Scientist: The target is the spore coat protein U domain-containing protein from Rhizobacter sp. Root1221.

Target sequence: MTTTQRAVSTALALGALLGVQGSACAASTTVHASICVAEDIIPATDLARGIDGLTNKSSETAYIACPIVRSKDPSAAGMHAFVSGFVPNGTLWCTLWSAKKSGGAIGQAFNFTGPGTFQLGNFLSQAEMPWQSVQSVECSLPPNAQLFNITVIL

Starting minibinder: SKKYSPEEQKKIQLENLRNLAEKMKAKGVSEEQIREILEIQLRHAAENIMPEVFPEVKEGKHPAVDEILKEIQ

In silico complex, binder last:
Amino acid sequence: MTTTQRAVSTALALGALLGVQGSACAASTTVHASICVAEDIIPATDLARGIDGLTNKSSETAYIACPIVRSKDPSAAGMHAFVSGFVPNGTLWCTLWSAKKSGGAIGQAFNFTGPGTFQLGNFLSQAEMPWQSVQSVECSLPPNAQLFNITVIL
Amino acid sequence: SKKYSPEEQKKIQLENLRNLAEKMKAKGVSEEQIREILEIQLRHAAENIMPEVFPEVKEGKHPAVDEILKEIQ
């Protein structure tokens, strides 16, 4: 009785360990930057949404927030988020945020000084993403800077 | 305005990856998971943003990740 039940449980545990070896690859998801929205009351017409991304058409820095939608909680590796884009002049600043259900947030910052195309990001540890927390990337876009996409590795 | 050379672009990318690896190690992430994350990020950069900077990635080779992992041991 106990031996048979333990053998079945051991076989399931061994199968889970072997499955982890064959199935536990991190996955990436890339989304279009049109998911991002302006944070302030500045006219949204200053943010052009095209086939390849989002462009700050104004002569001033635009502040945008890009929600991250995820289907699972992070492993011990946490969650990585990368932004790709183009900065013609000035510095783009971004923060990868984790907001707790109980209020409060922690951020992991990154930046790129143009001119040039870039891909940069940061990560949040598993502990920084408590159960039911939500994540986003917040960026300051200098004039004429573009965001193409956001990639999340979970 | 000044553009980054391919060598400067490579340095920026590798410094970002190195900083991520050090932070992941400090949080107790296994070397196997660190390698997997860095390789995915490098593949995205090489294939979509900086194809000339890491040409070996097309062949599934990641010597830059190998070097970073040695440095943070």
């Amino acid at each position: 009785m106990t031996t048979t039940q333990r053998a079945v449980s051991t076989a399931l545990a061994l199968g889970a360990l072997l499955g982890v070896q064959g199935s536990a690859c991190a996955a990436s998801t890339t989304v279009h930057a049109s998911i991002c929205v302006a944070e302030d009351i500045i006219p949204a017409t200053d943010l052009a949404r095209g086939i390849d991304g989002l462009t700050n058409k104004s002569s001033e820095t635009a502040y945008i927030a890009c929600p991250i939608v995820r289907s699972k909680d992070p492993s011990a590796a946490g969650m990585h988020a990368f932004v790709s884009g183009f900065v013609p002049n000035g510095t783009l600043w971004c923060t990868l945020w984790s907001a707790k259900k109980s209020g409060g947030a922690i951020g992991q910052a990154f930046n790129f000084t143009g001119p040039g195309t870039f891909q940069l990001g940061n990560f949040l540890s598993q502990a920084e993403m408590p159960w039911q927390s939500v994540q986003s990337v917040e960026c300051s876009l200098p004039p004429n800077a573009q965001l193409f996409n956001i990639t999340v590795i979970l | 305005s000044k553009k980054y050379s391919p060598e400067e672009q490579k340095k920026i990318q590798l410094e970002n990856l190195r900083n991520l690896a050090e932070k992941m190690k400090a949080k107790g992430v296994s070397e196997e998971q660190i390698r997997e994350i860095l390789e995915i990020q490098l593949r995205h950069a090489a294939e979509n943003i900086m194809p000339e900077v890491f040409p070996e990635v097309k062949e599934g080779k990641h010597p830059a990740v190998d070097e970073i992992l040695k440095e943070i041991q």

All structures and binding outcomes here are computed, not measured.

The first design is Y4K+Q13L+L20V+E36A. Binder Tyr4 touches target Phe112 and Thr113, while binder Gln13, Leu20 and Glu36 lie by target Leu120, Asn122 and Ala26, respectively. True or false: it is predicted to bind about as well as the start?

Colleague: False; it is predicted to bind better and becomes the running best. Binder Lys4 keeps the old contacts and adds a backbone-to-backbone hydrogen bond with target Pro115. Binder Leu13 and Val20 keep their neighbours, while Ala36 gives up a hydrogen bond. Elsewhere, binder Asn16 gains one to the target's Gly121 backbone. Better anchoring may explain the gain, but no single replacement can take the credit.

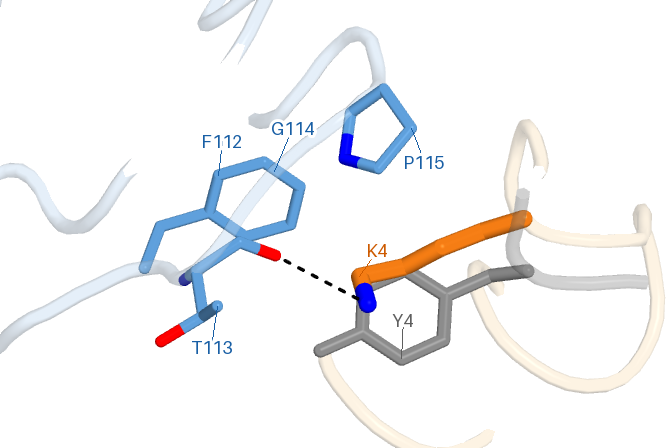
Y4K beside target Phe112, Thr113 and Pro115, with the old side chain gray, the new one orange and target residues blue. Only one of the repeated predictions is pictured each time, with dashes for its possible hydrogen bonds; the text goes by what most predictions agree on, which may be fewer bonds.

Scientist: M24V+K27L changes two first-helix residues that rest on target Phe123, with binder Lys27 also reaching target Ser125. Is that bad news for binding?

Colleague: Yes, predicted binding suffers badly. Both new side chains keep those partners, but binder Val29 loses target Phe123, and binder Gln9 loses its bond to target Thr117. The shorter side chains may seat the helix less well.

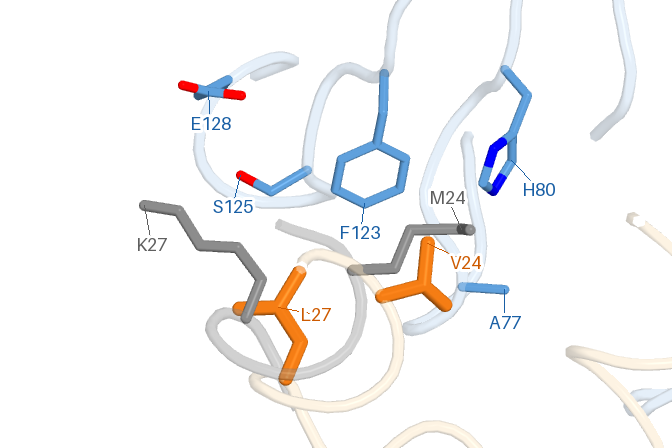
M24V and K27L near target Phe123, Ser125 and Glu128.

Scientist: Binder Lys4 holds the target's Phe112 to Pro115 stretch, and binder Gln9 bonds to the target's Thr117 backbone. Which way does affinity move with K4T+Q9H?

Colleague: Downward, in the prediction. Binder Thr4 and His9 only graze the target, probably lacking the reach or geometry for the old hydrogen bonds.

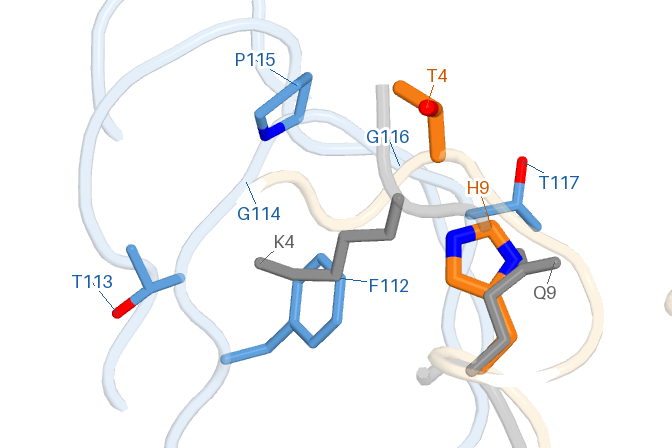
K4T and Q9H along target Phe112 to Thr117.

Scientist: Binder Val20, Met24 and Gln33 meet target Asn122, Phe123 and Ala77, respectively, and binder Ile40 covers target Ala26 and Ile153. Would you expect V20L+M24N+Q33L+I40F to help?

Colleague: No, it is expected to hinder binding severely. No reliable bound arrangement emerges, so contacts cannot tell us which replacement is responsible.

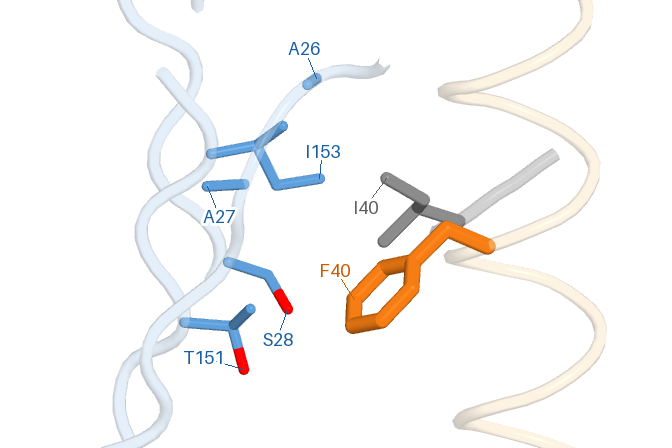
I40F near target Ala26, Ser28 and Ile153.

Scientist: Take K4V+K27N+I37W+M50F. In that order, the old residues touch target Phe112, Phe123, His80 and Phe118, among others. True or false: predicted binding about equals the running best's?

Colleague: False; it is predicted to be far worse, and the binder cannot be placed with confidence. Lost lysine contacts or crowding by the new rings could contribute, but that is conjecture.

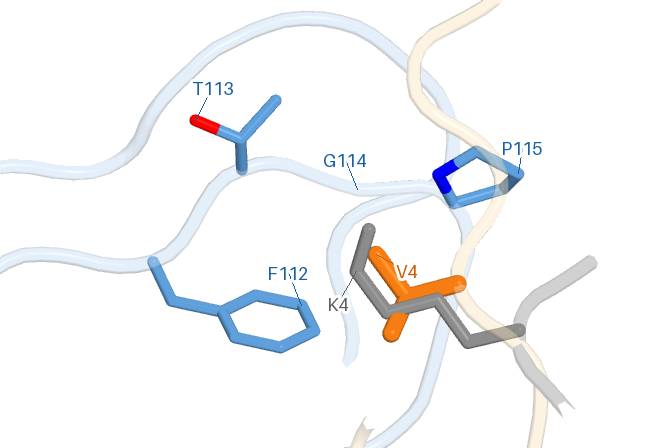
K4V near target Phe112 to Pro115, with the variant laid onto the earlier design's pose.

Scientist: Binder Leu13 and Ala45 only brush the target around Gln119. Frankly, is L13A+A45K bad news?

Colleague: Yes, modelled binding falls sharply. Binder Ala13 has no lasting contact, while Lys45 lies against target Gln119 and hydrogen-bonds to it. However, the bonds to the target's Pro115 and Thr117 backbones disappear. Fitting in a long lysine may disturb the anchoring elsewhere.

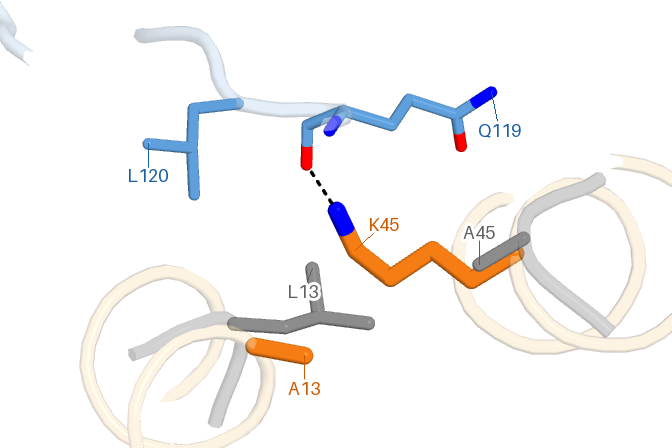
L13A and A45K beside target Gln119 and Leu120.

Scientist: Binder Gln9 bonds to the target's Thr117 backbone, and binder Ile12 sits against target Phe112 and Leu120. Where does Q9R+I12V take affinity?

Colleague: Predicted affinity goes down. Binder Arg9 bonds to target Thr117, and binder Val12 keeps both partners, but binder Lys4 loses its bond to target Thr113. That loss, or valine's smaller hydrophobic surface, may be the cost.

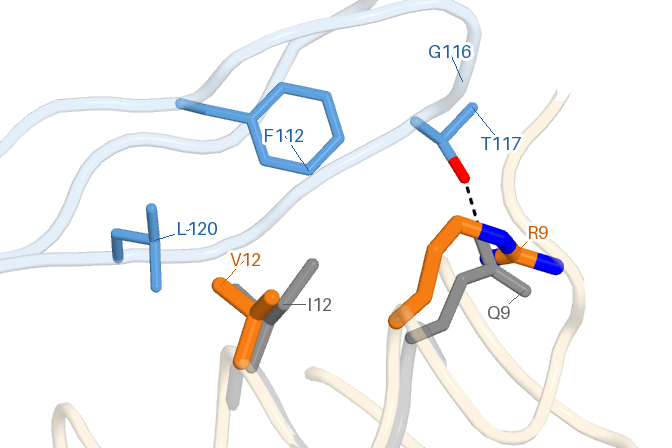
Q9R and I12V with target Phe112, Thr117 and Leu120.

Scientist: Binder Gln41, in the second helix, contacts target His80, Phe82 and Gln119, while the binder's loop residue Val53 has no stable partner. Would you expect Q41T+V53A to help?

Colleague: Yes, it is predicted to help, and this becomes the running best. Binder Thr41 keeps the same packing and the hydrogen bonds to target His80 and Gln119; binder Ala53 remains unengaged. The contacts don't explain the gain, though threonine may do the same job with less flexibility to lose.

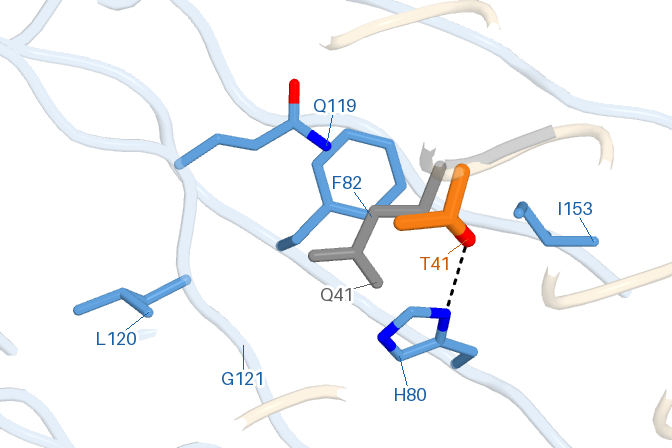
Q41T beside target His80, Phe82 and Gln119.

Scientist: Binder Lys23 hydrogen-bonds to target Gln108 and Asn122, and binder Gln33 rests on target Ala77. True or false: K23I+Q33M leaves predicted binding about level?

Colleague: False; it is predicted to be much weaker. The binder shifts, with its Ile23 meeting target Leu12 and its Met33 meeting target Met1 and Phe123. Isoleucine cannot make lysine's side-chain hydrogen bonds, which may have held the helix in place.

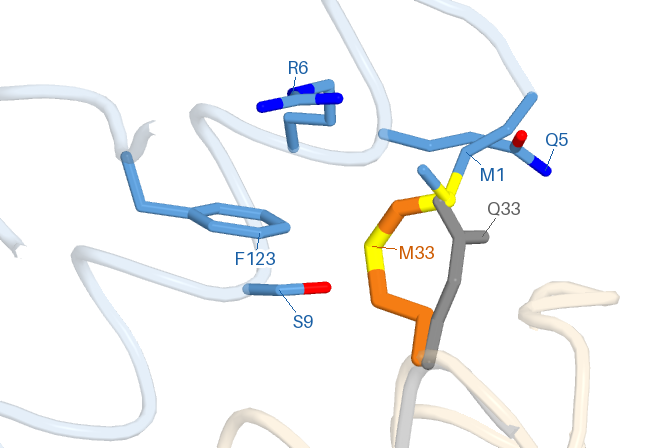
Q33M near target Met1 and Phe123, with the old binder laid onto the new pose.

Scientist: Binder Asn16 touches target Leu120 and bonds to the Gly121 backbone beside it; binder Met24 leans on target Phe123. Does N16R+M24F spell trouble?

Colleague: Yes, predicted binding suffers greatly, with no dependable placement. Both replacements add bulk, so the first helix may no longer fit against the target's strand.

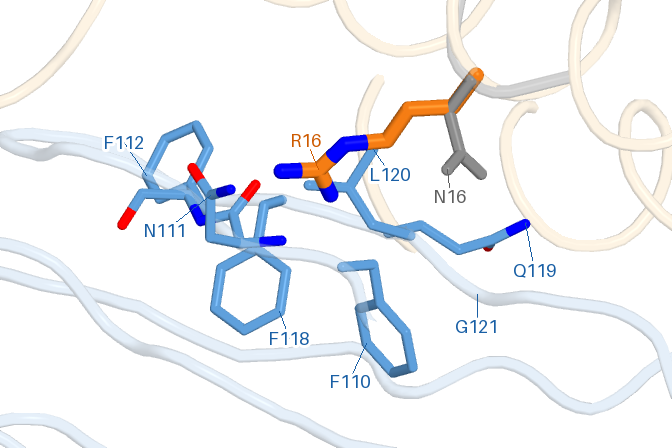
N16R near target Leu120 and Gly121, with the variant laid onto the earlier design's pose.

Scientist: Binder Lys3 skims target Pro115, and binder Ile40 covers target Ala26 and Ile153. Which direction does affinity move with K3E+I40E?

Colleague: Upward, by prediction, making this the running best. Binder Glu3 now lies against target Phe86. Binder Glu40 keeps target Ile153 and hydrogen-bonds to target Ser28, and binder Met50 gains contact with target Phe118. Glutamate plausibly suits position 40 because its stem packs while its tip accepts a bond, though neither replacement appears alone.

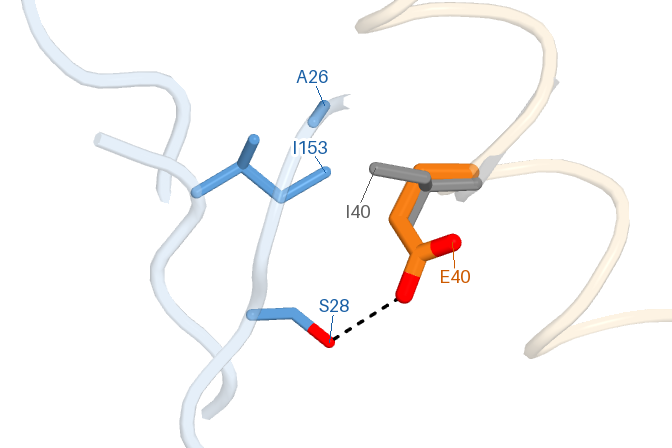
I40E with target Ala26, Ser28 and Ile153.

Scientist: Binder Ile37 sits on target His80 and Ile153, and the backbone of binder Ala45 bonds to target Gln119. Should I37F+A45S help engagement?

Colleague: No, it is expected to hinder it greatly. Binder Phe37 spreads to target Ala26, Ala77, Gly78 and Leu154, and binder Ser45 bonds to target Gln119. But binder His44 trades target Ser28 for other partners, and binder Thr41 loses its backbone bond. The added bulk may unsettle the second helix despite the new contacts.

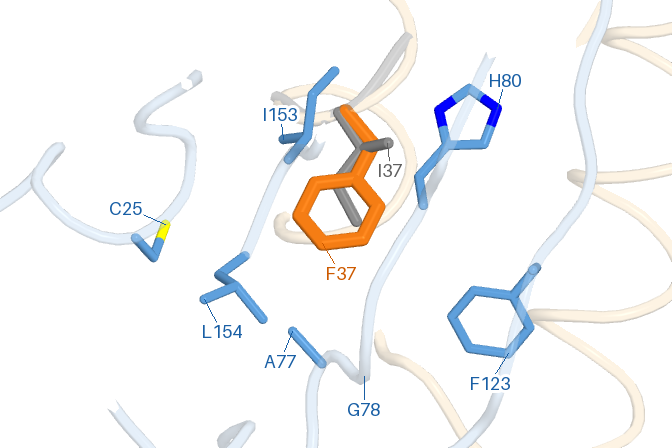
I37F among target Ala77, His80, Ile153 and Leu154.

Scientist: Consider E3R+K4R+E32A+Q33E. Binder Glu3, Lys4 and Gln33 rest on target Phe86, Phe112 and Ala77, respectively; binder Glu32 hardly reaches the target. True or false: predicted binding is about unchanged?

Colleague: False; computed binding is far worse. Binder Arg4 bonds to the target backbone from Thr113 to Pro115, but neither arginine keeps its position's phenylalanine contact. Binder Ala32 is unengaged, and Glu33 stays on target Ala77. Losing contact with the rings may outweigh the hydrogen bonds.

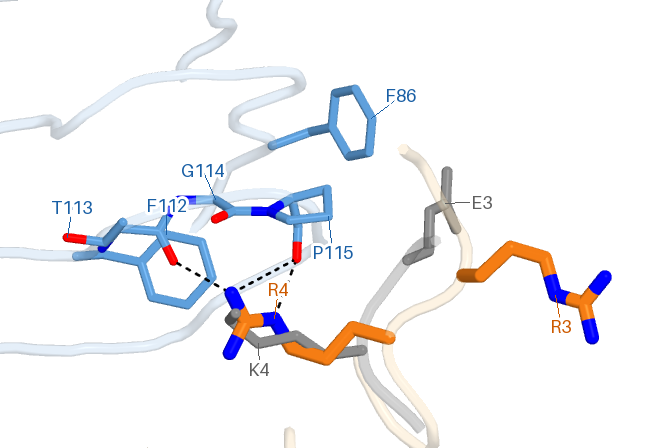
E3R and K4R near target Phe86, Phe112 and Pro115.

Scientist: Binder Lys2 grazes target Pro115, and binder Val20 nestles against target His80 and Asn122. Is K2Y+V20A bad news?

Colleague: Yes, predicted binding drops steeply. Binder Tyr2 stays peripheral, while Ala20 loses target Asn122 and scarcely reaches His80. Alanine probably leaves a gap that valine fills.

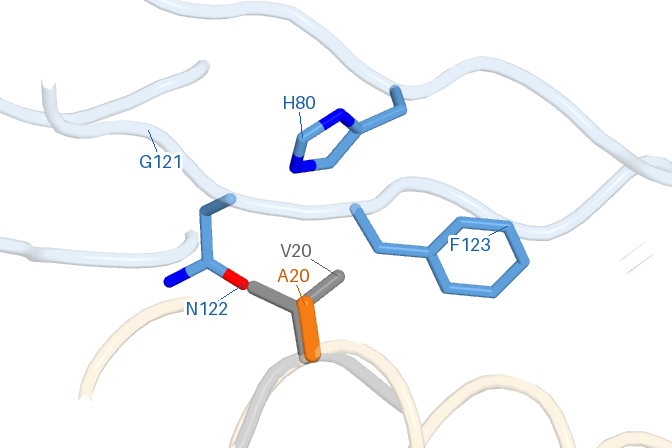
V20A beside target His80 and Asn122.

Scientist: Binder Ile12 touches target Phe112 and Leu120. Binder His44 bonds to target Ser28 and lies on Phe82 and Thr151. Which way does I12L+H44T move affinity?

Colleague: Far downward, as modelled. Binder Leu12 retains only target Phe112, binder Thr44 retains only target Phe82, and binder Glu3 leaves target Phe86. Isoleucine's shape and histidine's reach may both matter.

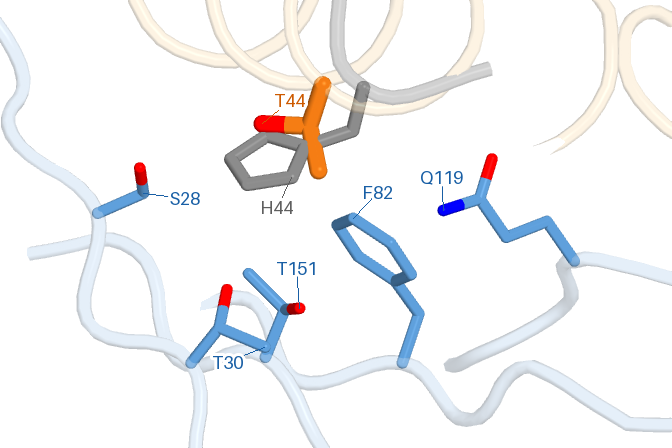
H44T near target Ser28, Phe82 and Thr151.

Scientist: Binder Lys4 and Asn16 bond to the target backbone at Thr113 and Gly121, respectively. Would you expect K4I+N16D to help?

Colleague: No, it is predicted to weaken binding. Binder Ile4 keeps target Phe112 and Pro115 but loses the Thr113 bond. Binder Asp16 keeps its contacts, while Met50 leaves target Phe118. Those losses, or a charge beside hydrophobic target Leu120, could be responsible.

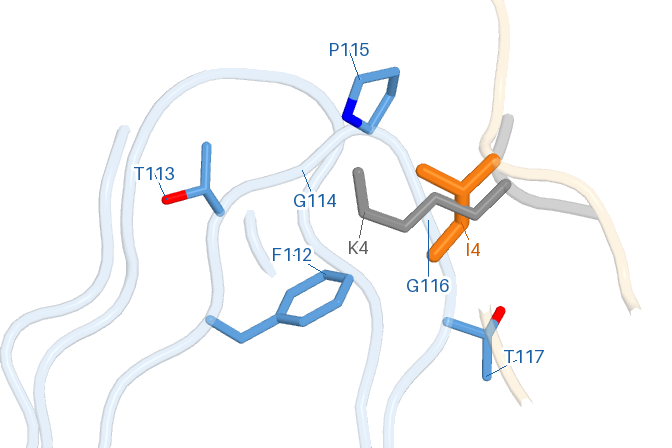
K4I beside target Phe112, Thr113 and Pro115.

Scientist: Binder Ala36 brushes target Ala24 to Ala26, and binder Ile49 covers target Ser84, Thr117 and Phe148. True or false: A36E+I49G is predicted to match the running best?

Colleague: False; predicted binding is much poorer. Binder Glu36 stays marginal, Gly49 gives up isoleucine's packing, and the second helix's hydrogen bonds rearrange. Glycine likely removes a hydrophobic support and loosens the helix end.

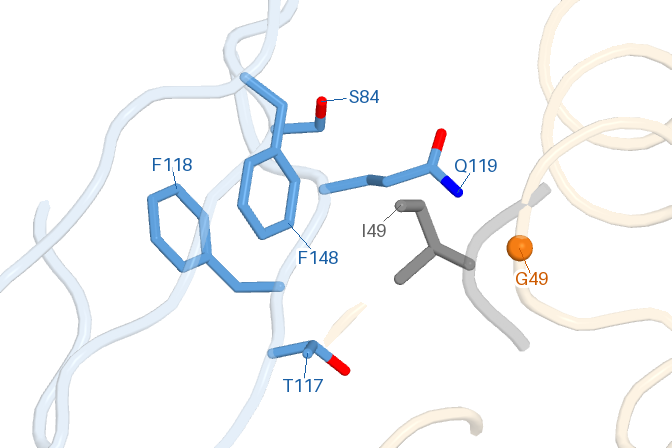
I49G near target Ser84, Thr117 and Phe148.

Scientist: Which design comes out best overall?

Colleague: The one carrying K3E+Y4K+Q13L+L20V+E36A+I40E+Q41T+V53A. It is predicted to bind far better than the start, with a confidently modelled interface.

Its sequence: SKEKSPEEQKKILLENLRNVAEKMKAKGVSEEQIRAILEETLRHAAENIMPEAFPEVKEGKHPAVDEILKEIQ

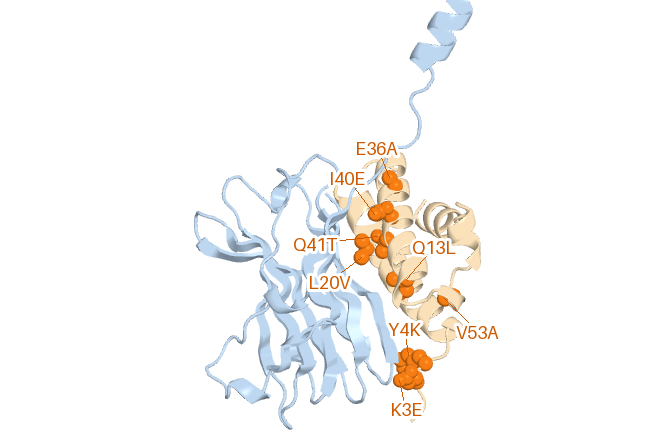
The final complex, with the target pale blue, the binder pale orange and side chains that differ from the start as orange spheres.

Scientist: What does this target want from a binder?

Colleague: The replacements come in groups, so each preference is an inference. In the binder's opening loop, the predictions favor Glu3 against target Phe86, and a lysine at position 4 that combines packing on target Phe112 with hydrogen bonds to the nearby backbone.

In the first helix, they favor hydrophobic Ile12, Val20 and Met24 along the target's Leu120 to Phe123 strand. Polar binder residues sit among them: Asn16 bonds to target Gly121, Lys23 to target Gln108 and Asn122, and Lys27 forms a salt bridge with target Glu128.

In the second helix, they favor Ile37 and Ile49 for packing, a small Ala45, Thr41 bonding to target His80, and the binder's Glu40 and His44 both bonding to target Ser28.

They disfavor designs that add bulk at binder positions 16, 37 or 45, trim positions 20, 44 or 49, or give up Lys4 or Lys23. On this surface, extra contacts seem to help little when they displace existing ones.